The starting design is a 118-residue nanobody modelled against two loops of a cyclic nucleotide-binding domain-containing protein from Roseobacteraceae.

Target: MPNDSFKDFATSLYSPAERIEEIIPDDLTDLAHVTRALNVSVAGTVRVITAGGDESDVFIAAGVPFPLRVTRVLATGTSATGIRGLY

Starting nanobody: QVQLQESGGGLVQAGGSLRLSCAASAADVSLYYMGWYRQAPGKERAAAAAANRGGNANAADSVKGRFTISRDNAKNTVYLQMNSLKPEDTAVYYCAARLFGGTRLDYWGQGTQVTVSS

Backbone model:
């Protein structure tokens, strides 16, 4: 394990994500973890329910973190693939 | 080409039950996210129930506890069991088979009408 110069700092919403998981879109099931950001392998629209309760979509470019606190990624309205949640 | 054929719709009295079937051809339903969607007059199509490839199944809050999706992989068929039907469940019900890999693929059936009378 490399040394972690930030291990003693409190984590905030602005801290870099420390966890990542693949997201399979699902119209009816929430994510196990609220994201701090999304990442996609193939650019496209991602339709989401946010932590604030909004249901809408965003266009996400491939390979970049898109900061958004997401509770669900919908199957309907999502065209991006290779979706990952950073949290 | 994946083809989906719904059946089992019809007229039913409130409080009754129906079981919808979605027979698939040219594809193995076990490899797909399978869903039942419904569209009531004047409304957008919305998910009613869905199951992922791993068998995790869920239903929309408005029908949770009343609708159950299931698969029969031997018959390559997906079912929607609809209990305690209400007039607001009246809609055209569509079966969908969906993939989320490198290329998005969505296949839809033609729909079957469910009418719930009071």
């Amino acid at each position: 394990m490399p040394n972690d110069s930030f291990k003693d700092f409190a984590t905030s919403l602005y801290s870099p994500a420390e966890r990542i998981e693949e997201i399979i879109p699902d119209d009816l099931t929430d994510l196990a973890h609220v994201t701090r950001a999304l990442n996609v392998s193939v650019a496209g629209t991602v339709r989401v329910i946010t932590a604030g309760g909004d249901e809408s979509d965003v266009f996400i470019a491939a390979g970049v973190p898109f900061p958004l606190r997401v509770t669900r990624v919908l199957a309907t309205g999502t065209s991006a693939t290779g979706i990952r949640g950073l949290y | 080409q994946v083809q989906l054929q719904e059946s089992g719709g019809g007229l039913v009295q409130a409080g009754g039950s129906l079981r919808l079937s979605c027979a698939a051809s040219a594809a193995d339903v076990s490899l797909y996210y399978m869903g039942w969607y419904r569209q009531a007059p004047g409304k957008e199509r919305a998910a009613a129930a869905a199951a992922n490839r791993g068998g995790n199944a869920n239903a929309a809050d408005s029908v949770k506890g009343r609708f159950t999706i299931s698969r029969d992989n031997a018959k390559n068929t997906v079912y929607l069991q609809m209990n305690s039907l209400k007039p607001e469940d009246t809609a055209v019900y569509y079966c969908a088979a969906r993939l989320f890999g490198g290329t998005r693929l969505d296949y839809w059936g033609q729909g079957t009408q469910v009418t719930v009378s009071s």

All structures and binding effects here are computed, not measured. Numbering is sequential along each chain, and residues are the nanobody's unless labelled as the target's.

Target D27 sits centrally, hydrogen-bonded to Y33 of CDR1 and framework Y37, and salt-bridged to R98 of CDR3. Framework A47 and CDR2's N58 lie against target L28, while CDR3 spans target I24 and P25 and the second loop, target A75 to T81.

## Round 1

We begin with N56D/N58Q/A59P in CDR2, predicted to bind far more loosely than the start. Only N58 had a substantial contact, resting on target L28 and hydrogen-bonding to its backbone. Disturbing it may be the cost, but the variant cannot be placed reliably.

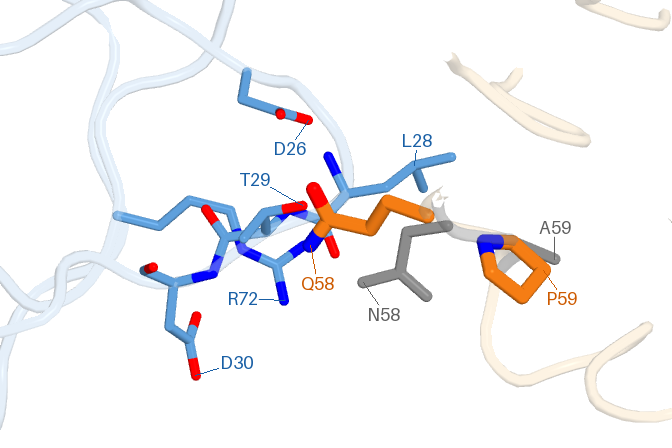
N58Q/A59P overlaid on the earlier pose near target D26, L28 and T29, with old side chains gray, new ones orange and target residues blue. Dashes in these pictures mark polar contacts in a single prediction; only those that persist from model to model count as bonds in the text.

## Round 2

With R104N, predicted affinity falls below the start's. This CDR3 arginine bonded to the backbone of target A75 and T78. The shorter asparagine may not reach as well, though its placement is uncertain.

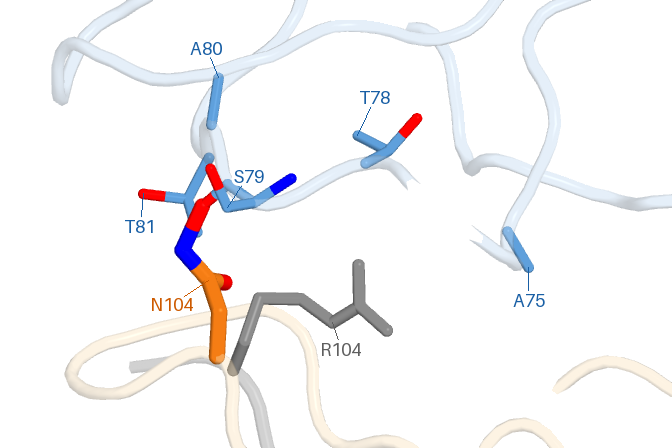
R104N beside target A75, T78 and T81.

## Round 3

Modelled binding by R98G/F100I/R104E trails far behind the current lead, still the start. No dependable pose emerges. Glycine cannot replace R98's salt bridge to target D27, and glutamate cannot donate R104's hydrogen bonds, so either could contribute.

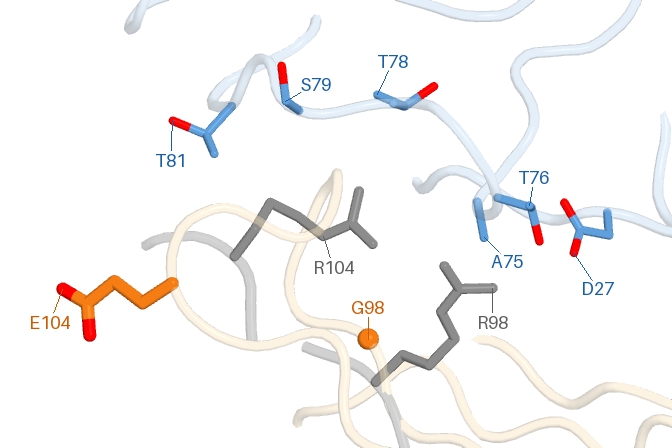
R98G and R104E near target D27, A75 and T78.

## Round 4

Next is N58G/F100S/G102K, a much looser predicted binder than the current lead. The side chains covering target L28, I24 and P25 shrink, and lysine may crowd the spot where G102's backbone bonded to target T81. The new geometry is unresolved.

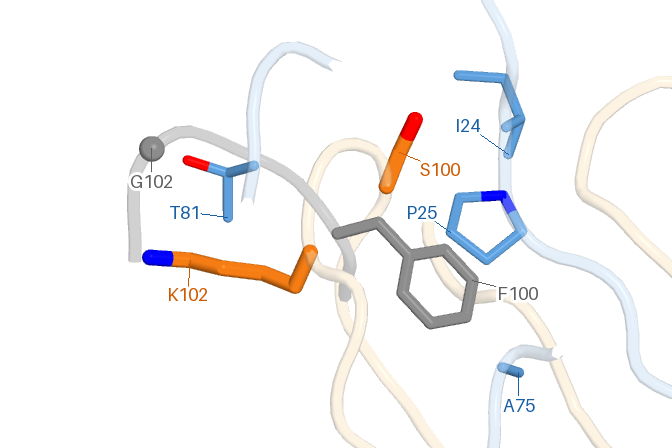
F100S/G102K overlaid on the earlier pose near target I24, P25 and T81.

## Round 5

For Y33R/G101V/G102L, computed affinity drops sharply. Y33 lay against target D26 and bonded to it and to the target D27 backbone. Losing that ring, or enlarging two glycines near target T81, could explain why no clear pose is found.

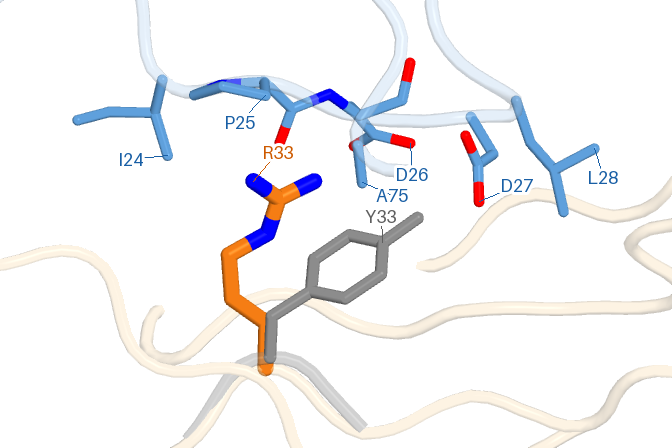
Y33R overlaid on the earlier pose near target D26 and D27.

## Round 6

Predicted binding by A50S/A59V/G101H falls short of the current lead's. The alanines only grazed target L28, and the glycine target T81. With the variant's placement uncertain, such light contacts do not explain the loss.

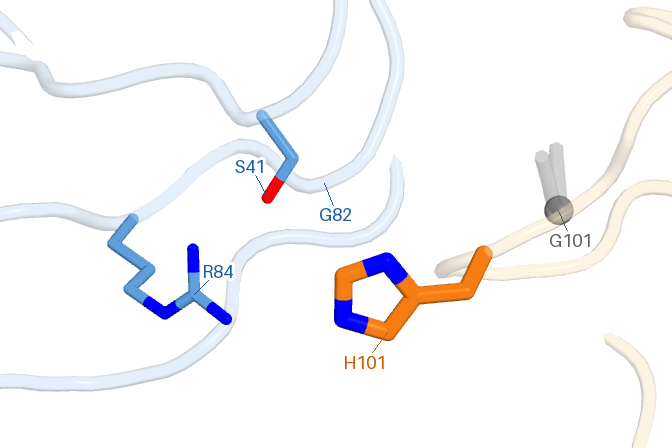
G101H with target S41, G82 and R84.

## Round 7

Here N58I is tested alone, and it is predicted to bind far more loosely. Isoleucine might seem a good partner for target L28, but its side chain cannot hydrogen-bond. Without a trustworthy pose, I can only infer that asparagine's polarity or shape matters.

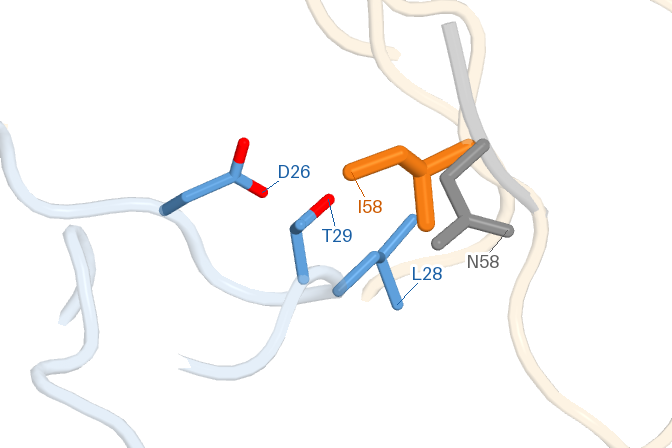
N58I overlaid on the earlier pose near target D26, L28 and T29.

## Round 8

With G54N/F100K/R104N, predicted affinity improves, and this becomes the current lead. N54 now meets target I24, K100 gives up the phenylalanine's contacts, and N104 only brushes the second loop.

CDR2 takes on more work: N52 bonds to target D26 and the target P25 backbone, and R53 pairs with target E22. Meanwhile, R98 loses its salt bridge and Y33 its bond to target D26. R104N alone was unfavorable, so its effect probably depends on this rearranged setting.

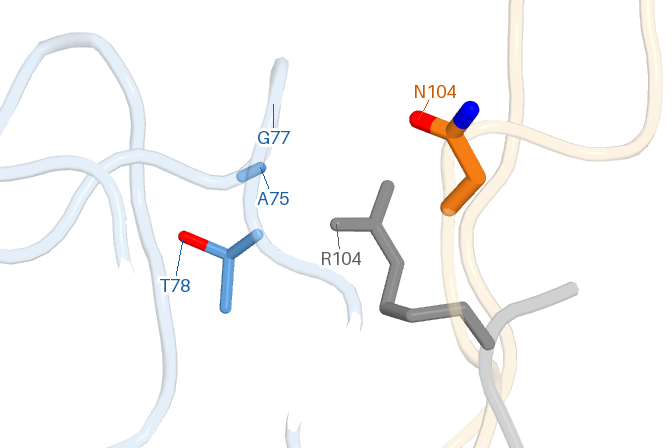
R104N near target A75, G77 and T78, with the old binder overlaid on the new pose.

## Round 9

Computed binding by R53W/N104Y/L105I lags far behind the current lead. W53 keeps contact with target I24 but loses the salt bridge, Y104 moves to target S79, and I105 lets go of target T76. N56 also leaves target T29, suggesting a disturbance across both loops.

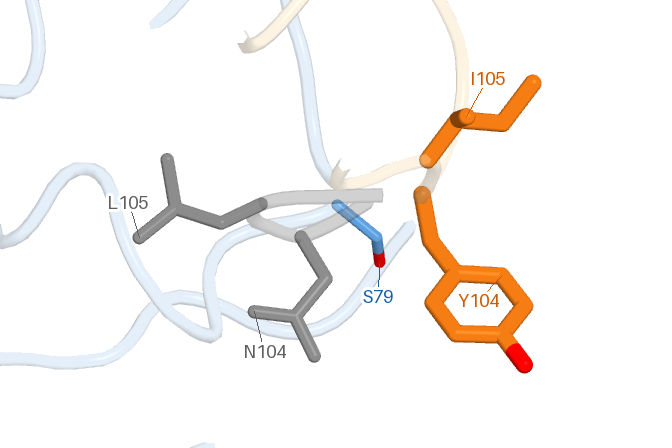
N104Y/L105I near target S79, with the old binder overlaid on the new pose.

## Round 10

The single mutation R53Q gives a tighter predicted binder and is carried forward. Glutamine stays against target I24, although the salt bridge to target E22 and N52's bond to target P25 disappear. Both also vanished in round 9, so they seem dispensable. The contacts do not explain the gain itself.

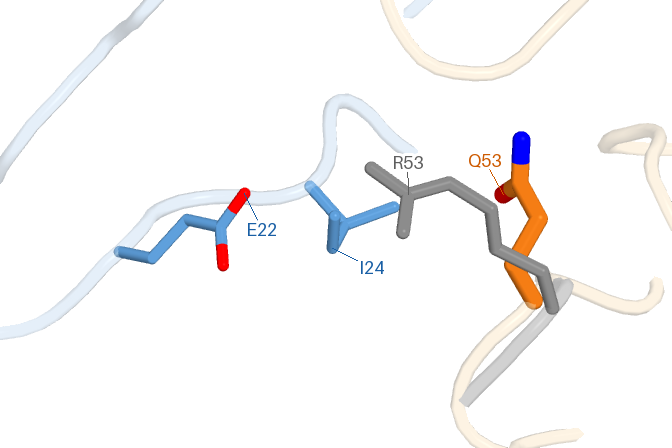
R53Q beside target E22 and I24.

## Round 11

With Y33H, expected affinity is greatly diminished. In the current lead, tyrosine touches both loops, at target D26 and A75, and bonds to the target D27 backbone. Histidine yields no settled pose and may be too short to do the same.

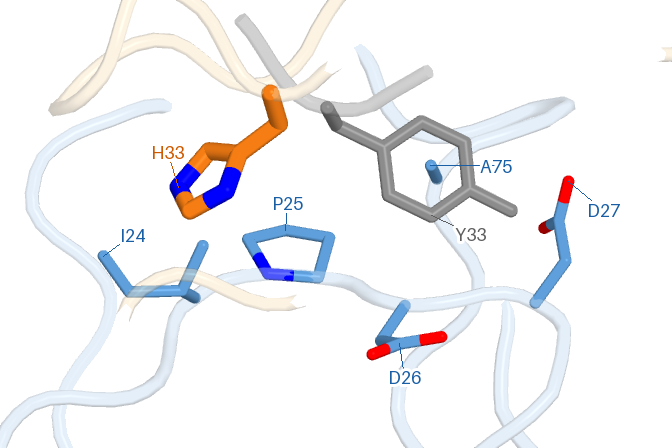
Y33H near target D26, D27 and A75.

## Round 12

Modelled binding by Y33F/N54L/N58R is far weaker than the current lead's. Phenylalanine keeps the ring without the hydroxyl, while arginine replaces an asparagine now bonded to target T29. N54 only skimmed target I24, so I suspect the other two, though the complex is too uncertain to tell.

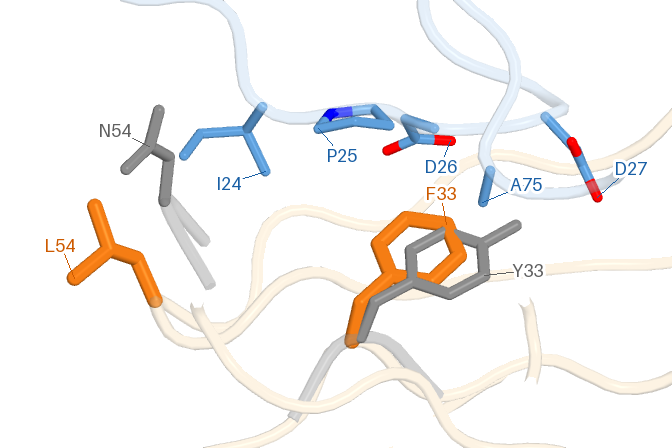
Y33F/N54L overlaid on the earlier pose near target I24, D26 and D27.

## Round 13

Now comes Y33R/N52M/G101T, a far looser binder by prediction. It removes hydrogen-bonding partners of both target D26 (N52) and target D27 (Y33). No convincing pose remains, suggesting that positive charge near these aspartates is no substitute for fit.

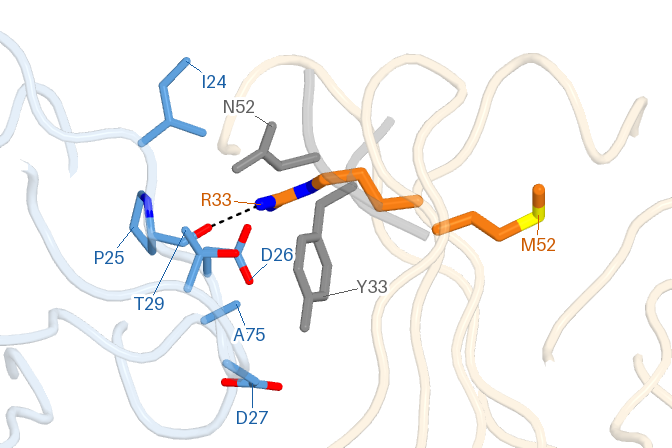
Y33R/N52M near target P25, D26 and D27.

## Round 14

For D28I/Y32W/R98S, predicted affinity rises, and all three mutations join the current lead. Y32 had no stable contact, whereas W32 lies across target E22, I24 and P25. Position 28 stays out of contact.

Serine abandons R98's contacts with target P25, A75 and T78, and N104 takes them up, perhaps using the vacated room. The broad indole plausibly suits the hydrophobic patch, but no variant isolates its contribution.

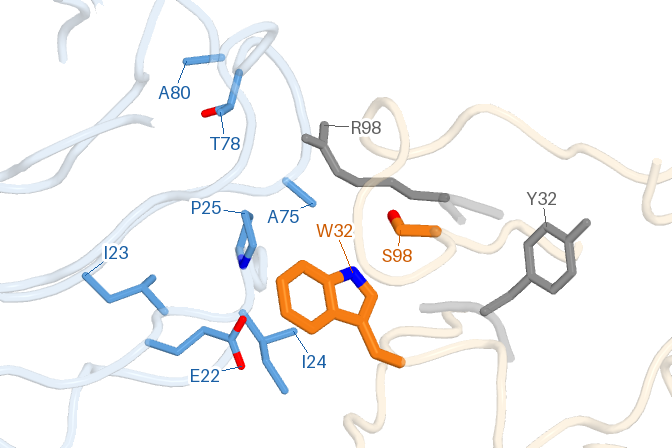
Y32W/R98S near target E22, I24, P25, A75 and T78.

## Round 15

Predicted binding by Y33L falls far below the current lead's, with no reliable placement. Leucine is hydrophobic but lacks the flat ring and hydroxyl that appear to fit target D26, D27 and A75.

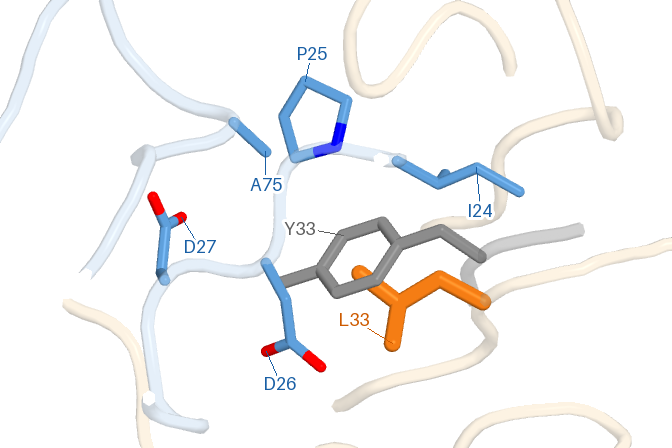
Y33L near target D26, D27 and A75.

## Round 16

The variant Y33K/T103H/N104V is computed to bind much more loosely. Besides removing the tyrosine, it replaces N104, which bonded to the target T78 backbone, with a nonpolar residue. Both losses could matter, but the new contacts cannot be assigned.

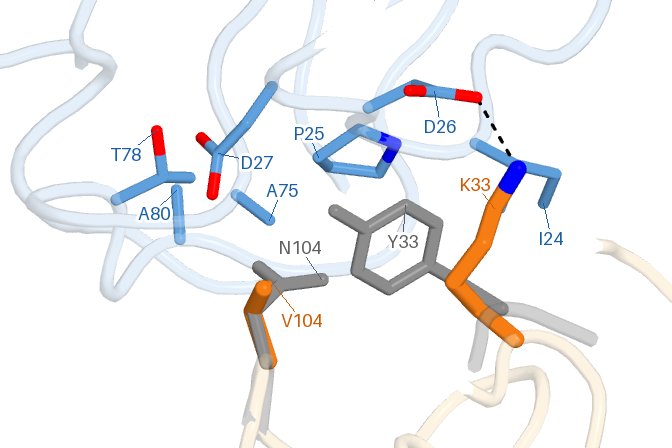
Y33K/N104V near target D26, D27, A75 and T78.

## Round 17

With Y33D/A50W/N56E, modelled affinity declines steeply and the pose is indeterminate. Two new carboxylates may be repelled by the acidic loop, one of them replacing N56 against target T29. Tryptophan may also overfill the space beside target D26 and L28.

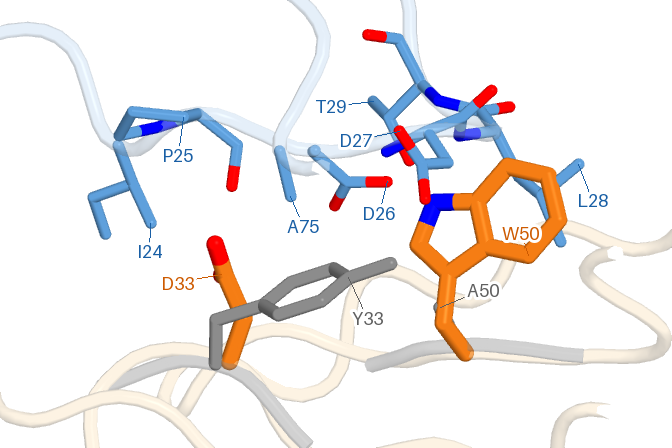
Y33D/A50W overlaid on the earlier pose near target D26, D27 and L28.

## Round 18

Binding by W32Y/K100F/N104R, which restores three starting residues, is predicted to trail the current lead by a wide margin. Y32 bonds to target E22 but no longer covers target P25. F100 makes no lasting contact, whereas K100 had come to pair with target E22. R104 shifts from target P25, A75 and T78 to target S79. The old residues apparently do not suit the remodelled interface, at least together.

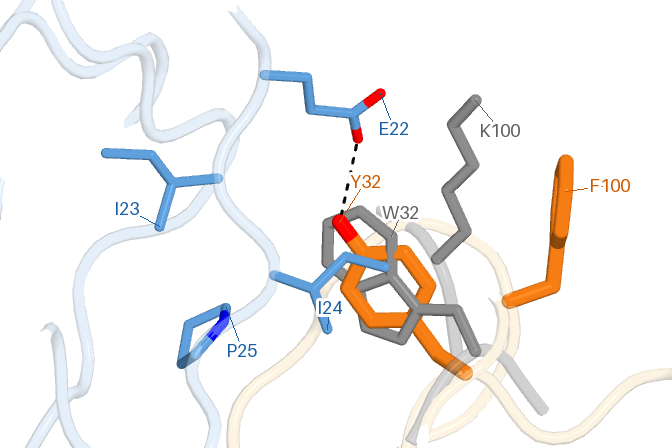
W32Y/K100F near target E22, I24 and P25.

## Round 19

Here we have Y33I/T103R/L105Y, again expected to bind far more loosely. It removes the tyrosine at 33 and enlarges a leucine that rested on target A75 and T76. No credible pose separates these effects, though the earlier single mutations implicate Y33.

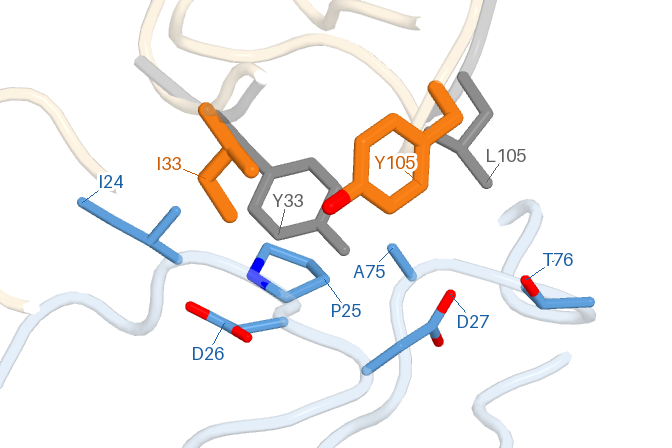
Y33I/L105Y overlaid on the earlier pose near target D26, D27, A75 and T76.

## What this target wants

The best design is that of round 14, carrying D28I/Y32W/R53Q/G54N/R98S/F100K/R104N. It is predicted to bind far better than the start, with a confidently modelled interface.

Final nanobody: QVQLQESGGGLVQAGGSLRLSCAASAAIVSLWYMGWYRQAPGKERAAAAAANQNGNANAADSVKGRFTISRDNAKNTVYLQMNSLKPEDTAVYYCAASLKGGTNLDYWGQGTQVTVSS

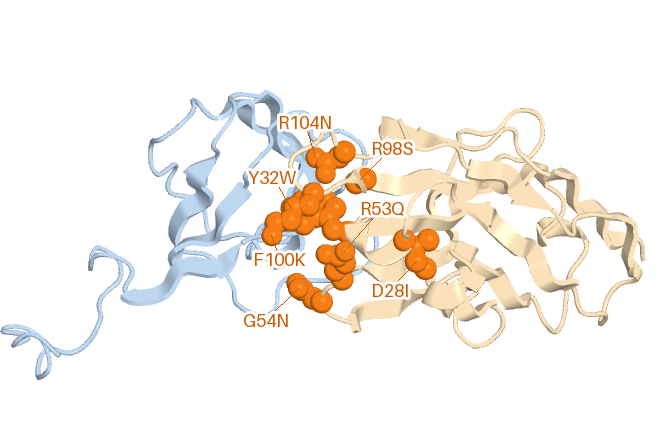
The final complex, with the target pale blue, the binder pale orange and side chains that differ from the start as orange spheres.

The predictions favor tyrosine at 33, bridging both loops and sharing target D27 with Y37. They also favor neutral amides for hydrogen bonding: N52 to target D26, N58 to target T29 and, in this setting, N104 to the target T78 backbone. Around these, the preferred design has a broad aromatic at 32 over target I24 and P25, a small residue at 98, lysine at 100 beside target E22, and leucine at 105 against target A75 and T76. Much of that picture rests on combined mutations.

The predictions argue most clearly against replacing Y33 or N58, since every variant that did so fared far worse. Designs adding acidic residues also did poorly, always alongside other mutations. Yet this acidic site does not simply call for positive charge: the best design sheds the arginines at 53, 98 and 104, suggesting that shape and well-placed hydrogen bonds count for more.